User: The target is the bacterial Transcription regulator TrmB N-terminal domain-containing protein.

Target sequence: MDKQYCSYLAQCKLKSTEYRIILMLLVKSYTSSQLVKELGCMKNNTDKYIKNLKSHGLIEIDRIEGANKFYKPVTDIKKLTAIMPGQMKIE

Starting minibinder: SDEEERAIISELVVEGIEGIQLAFDGRLAEARRIARRLRRAYRRFRGRKSFQEKAIKALLLAVTLEKAIANQ

Model: Every structure and every effect on binding described here is computed by a model, not measured.

User: The first design makes E18->Y and F24->S in the binder's first helix. E18 lies against target K3 and C6, and F24 against target V27. What happens?

Model: The pair is predicted to impair binding severely, and the binder cannot be placed reliably. Serine may be too small to cover V27, or tyrosine may fit poorly near K3. The start remains the incumbent, the best design so far.

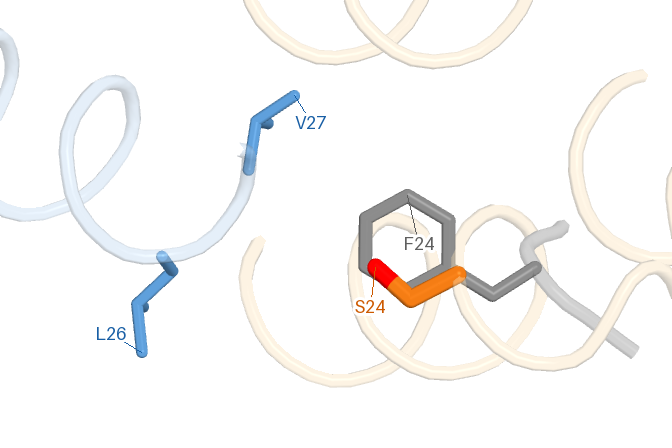
F24->S near target L26 and V27, with the old side chain gray, the new one orange and target residues blue. Each close-up shows one of several predicted models, with close polar atoms joined by dashes; the text goes by what most predictions agree on, which may be fewer bonds.

User: What about I20->L and K57->Y? I20 touches target L26, while K57, on the binder's third helix, touches target Y19.

Model: This design ranks far worse, with no dependable pose. Altered branching near L26 or a bulky ring near Y19 could be responsible.

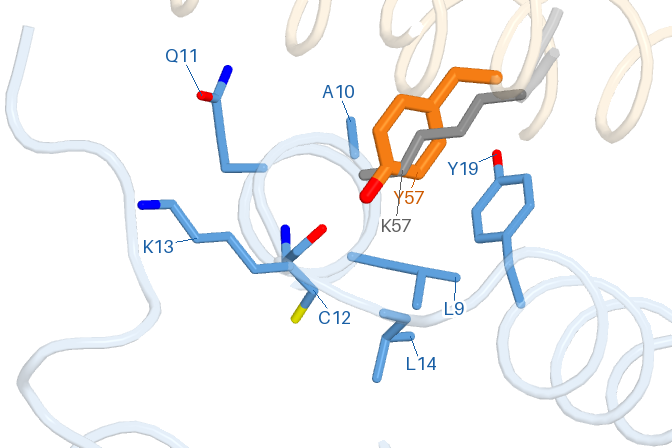
K57->Y laid onto the incumbent's pose, near target residues including A10, C12, L14 and Y19.

User: And K54->I with T64->Y, both in the third helix? K54 has no steady partner, and T64 rests on target L23.

Model: They are expected to reduce affinity sharply. The bound arrangement is uncertain, but tyrosine may be too large for threonine's place against L23.

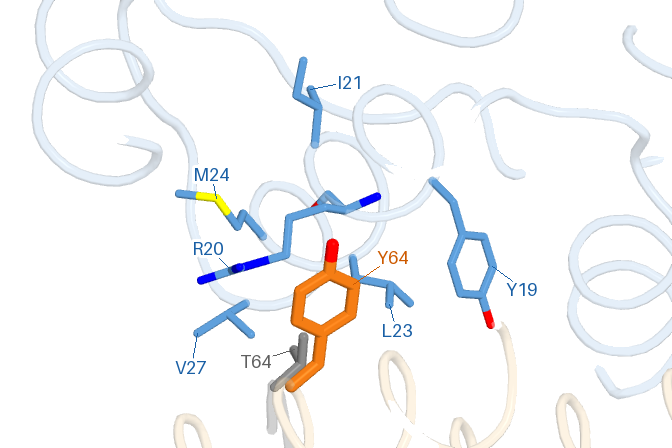
T64->Y laid onto the incumbent's pose, near target residues including R20, L23, M24 and V27.

User: How does V63->E do alone? This third-helix valine makes no steady contact with the target.

Model: It is predicted to boost binding greatly, and this design becomes the incumbent. The glutamate has no steady target partner either, so the contacts do not explain the gain.

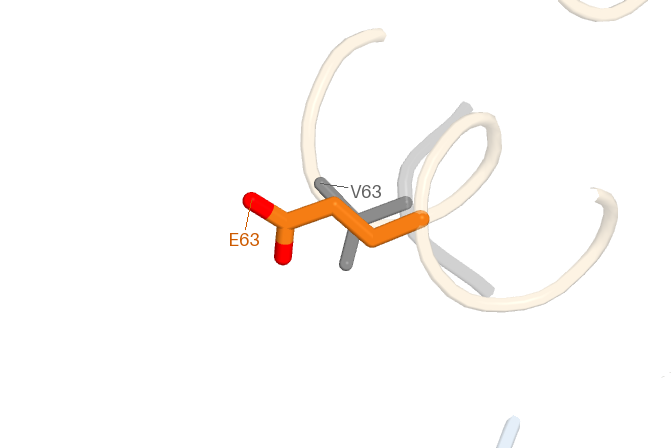
V63->E, with no target residue close enough to be drawn.

User: Keeping E63, what do E18->V and A68->L do? E18 meets target K3 and C6, and third-helix A68 just grazes target V27.

Model: The design ranks far below the incumbent. Binder V18 keeps only C6, while L68 settles on V27. Despite gains elsewhere, including a salt bridge from E63 to target R20, binder I20 leaves target L26 and T64 leaves target L23. Removing the negative charge near K3 may contribute.

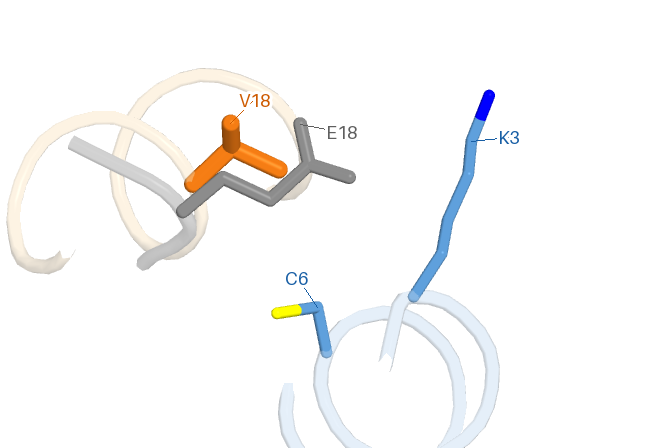
E18->V beside target K3 and C6.

User: What about L60->F? This third-helix leucine nestles against target S16, Y19 and R20.

Model: That mutation alone is predicted to diminish binding greatly, leaving no trustworthy pose. Both side chains are hydrophobic, so shape probably matters: a rigid ring may not fit this patch of target helix as leucine does.

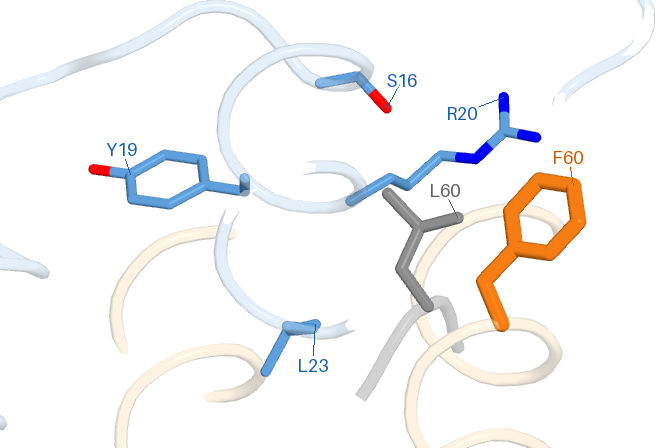
L60->F among target S16, Y19, R20 and L23.

User: Next come F24->K and L61->E. F24 covers target V27, and third-helix L61 touches target L23.

Model: Made on this incumbent, they rank far worse, and the binder's position is unresolved. Both put a charge where two hydrophobic side chains met, a cost this particular design may be unable to offset.

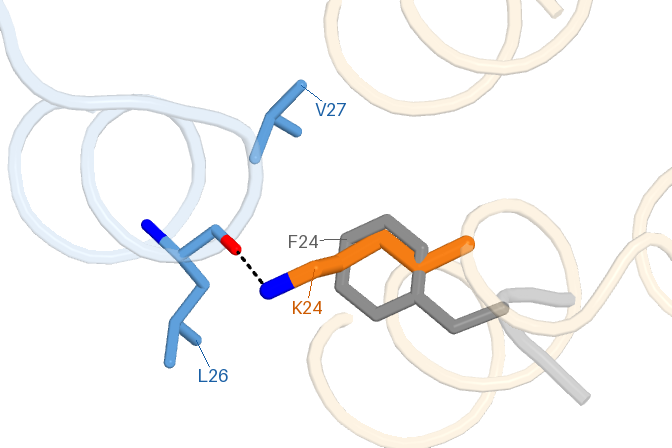
F24->K beside target L26 and V27.

User: And V14->L with N71->L? First-helix V14 lightly brushes target C6, S7 and A10, and third-helix N71 brushes target V27.

Model: A large loss of affinity is expected. L14 reaches C6 and L71 meets target E38, but the pose shifts. Binder I17 trades target L9 and A10 for L26, and E18 loses target C6. The leucines may make their contacts at the expense of the first helix's seating.

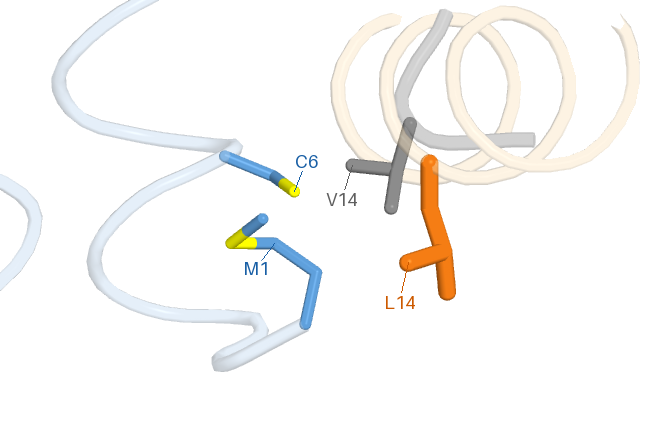
V14->L near target M1 and C6, with the old binder laid onto the new pose.

User: What about F24->V and L60->E, replacing the ring on target V27 and the leucine on target S16, Y19 and R20?

Model: These are predicted to impair binding heavily, and no reliable complex emerges. Glutamate could in principle pair with R20, but that may not repay the loss of hydrophobic surface at both positions.

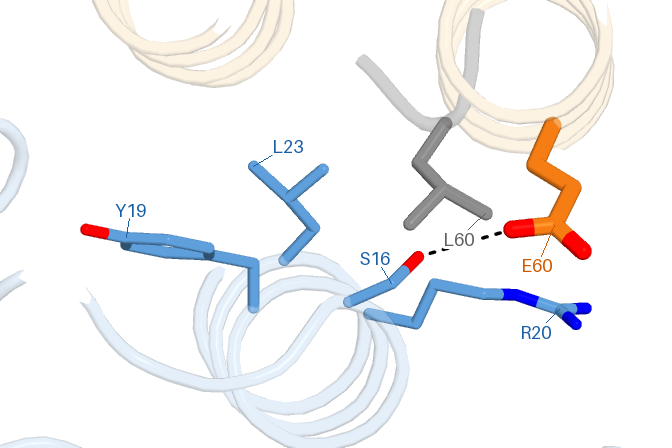
L60->E among target S16, Y19, R20 and L23.

User: Suppose that same leucine shrinks, L60->A, along with T64->S at the contact with target L23?

Model: The result ranks far worse and lacks a credible pose. Both mutations remove carbon atoms, probably leaving the target helix less well covered.

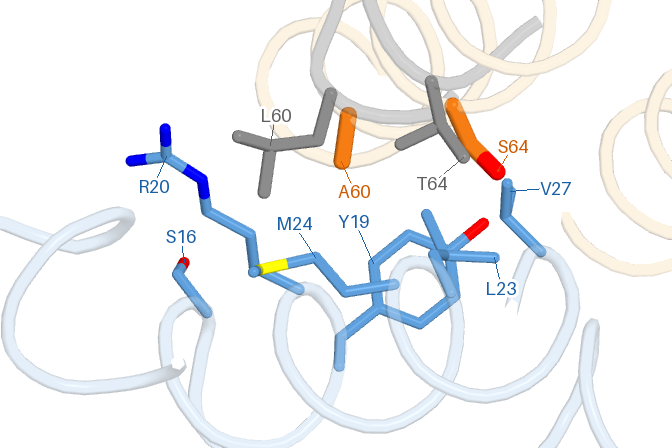
L60->A and T64->S laid onto the incumbent's pose, near target residues including S16, Y19, R20 and L23.

User: How do F24->W and T64->Y fare? They enlarge the side chains on target V27 and L23, respectively.

Model: They are expected to reduce affinity steeply. Without a firm pose, crowding is only a guess. Both designs with Y64 fare badly, though neither tests it alone.

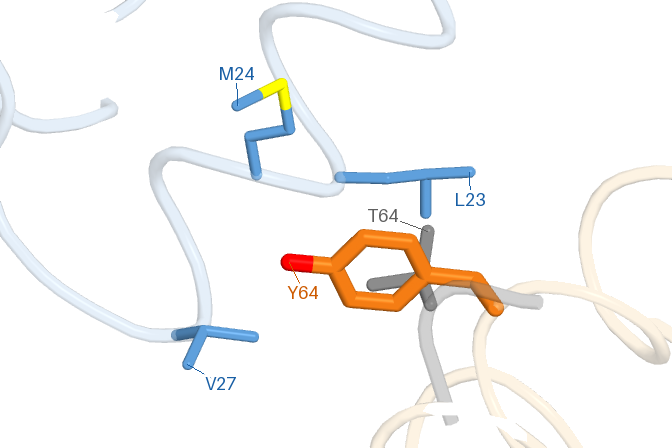
T64->Y beside target L23, M24 and V27.

User: And F24->W with E18->V, changing the partners of target V27 and of target K3 and C6?

Model: This combination ranks far worse too, with no clear placement. Each mutation has appeared in another poorly ranked pair, so either the larger ring or the lost acid could be at fault.

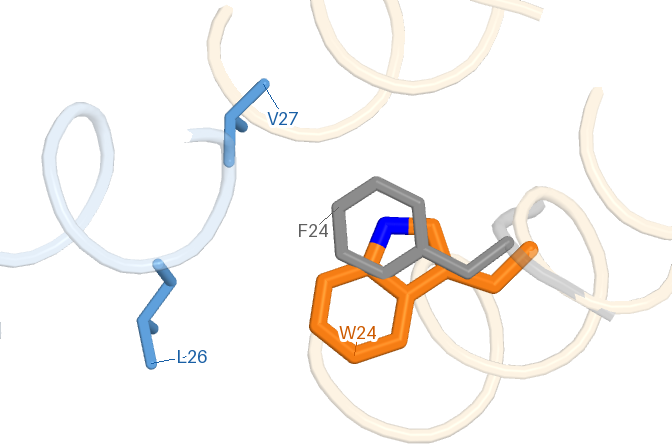
F24->W laid onto the incumbent's pose, beside target L26 and V27.

User: What about E11->R and K57->M? First-helix E11 skims target K3. K57 lies on target Y19 and hydrogen-bonds to the backbone of target C12.

Model: Together they are predicted to diminish binding markedly, and the new contacts cannot be assigned. Methionine cannot donate lysine's hydrogen bond, and arginine may repel K3, so both are plausible causes.

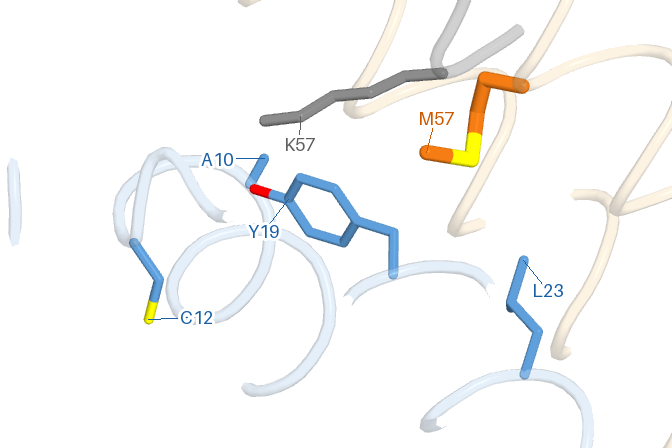
K57->M near target A10, C12, Y19 and L23.

User: What does E18->N do by itself, at the contact with target K3 and C6?

Model: It ranks far behind the incumbent. N18 has no steady partner. Binder V14 gains target C6, but I20 loses target L26, and Q21 loses its hydrogen bond to the backbone of target M1. Glutamate's reach and charge may help seat this helix, consistent with the designs carrying tyrosine or valine here.

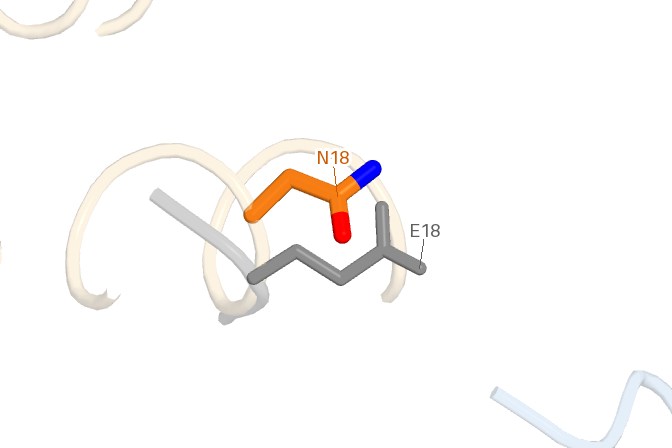
E18->N with the old binder laid onto the new pose and no target residue close enough to be drawn.

User: How about V13->L and A68->M? First-helix V13 sits on target A10, and A68 scarcely reaches target V27.

Model: They are predicted to improve binding greatly, giving a new incumbent. L13 only grazes A10, while M68 lies against V27. Binder I20, F24 and L61 gain target M1, L26 and Y19, respectively, though T64 loses target L23. Flexible methionine may fill space that alanine leaves empty. However, leucine also reaches V27 in a poorly ranked design, and neither new mutation can be credited alone.

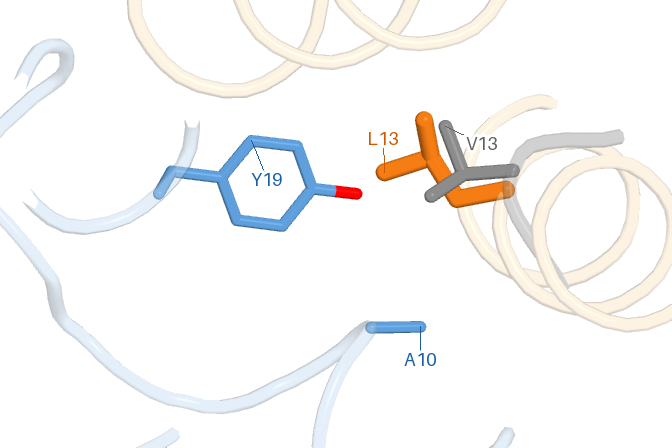
V13->L near target A10 and Y19.

User: With L13, E63 and M68 in place, what do F24->K and L61->E do? F24 now touches target L26 and V27, and L61 touches target Y19 and L23.

Model: Here the pair is expected to enhance affinity, and it is carried forward. K24 stays on V27 and hydrogen-bonds to the backbone of L26. E61 keeps both partners and adds a hydrogen bond to Y19. Binder I20 gains target V27 and T64 regains target L23, while I20 and Q21 release target M1.

The new side chains seem to pack with their carbon stems and bond with their charged tips. The same pair ranks far worse without L13 and M68, suggesting that one or both position the binder to make these bonds possible.

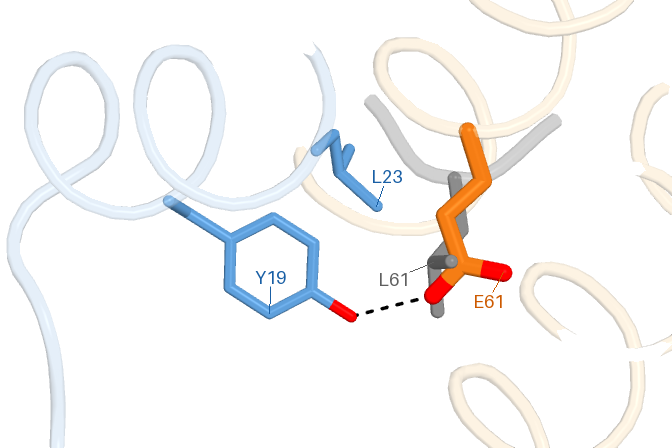
L61->E beside target Y19 and L23.

User: Which design is best overall?

Model: The one carrying V13->L, F24->K, L61->E, V63->E and A68->M. It ranks far better than the start, and its interface is modelled with confidence.

Its sequence: SDEEERAIISELLVEGIEGIQLAKDGRLAEARRIARRLRRAYRRFRGRKSFQEKAIKALLEAETLEKMIANQ

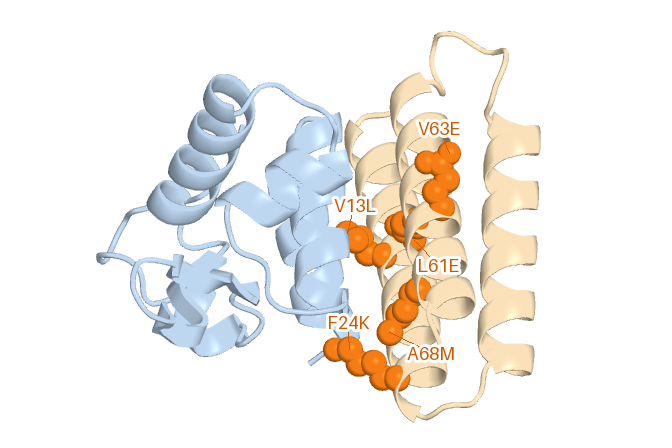
The whole final complex, with the target pale blue, the binder pale orange and side chains that differ from the start as orange spheres.

User: What does this target want from a binder?

Model: The predictions favor two helices presenting mostly aliphatic side chains. On the first, I9, L13, V14, I17 and I20 cover a target surface that includes C6, L9, A10, L26 and V27 in the final model. On the third, L60 fits against target S16, Y19 and R20, compact T64 meets target L23, and longer M68 reaches target V27.

Polar contacts accompany this packing. Binder R6, S10, K24 and K57 hydrogen-bond to the target's backbone, and E61 to target Y19. Binder D2 and K67 form salt bridges with target K13 and E38, respectively. Glutamate is also favored at binder positions 18 and 63, although neither has a steady contact in the final model.

The predictions argue against phenylalanine at 60 and asparagine at 18. Less certainly, since the mutations come in pairs, they disfavor a small or acidic residue at 60, tyrosine at 64 and replacing K57. Charged residues at 24 and 61 are favored only in the design that already carries L13 and M68.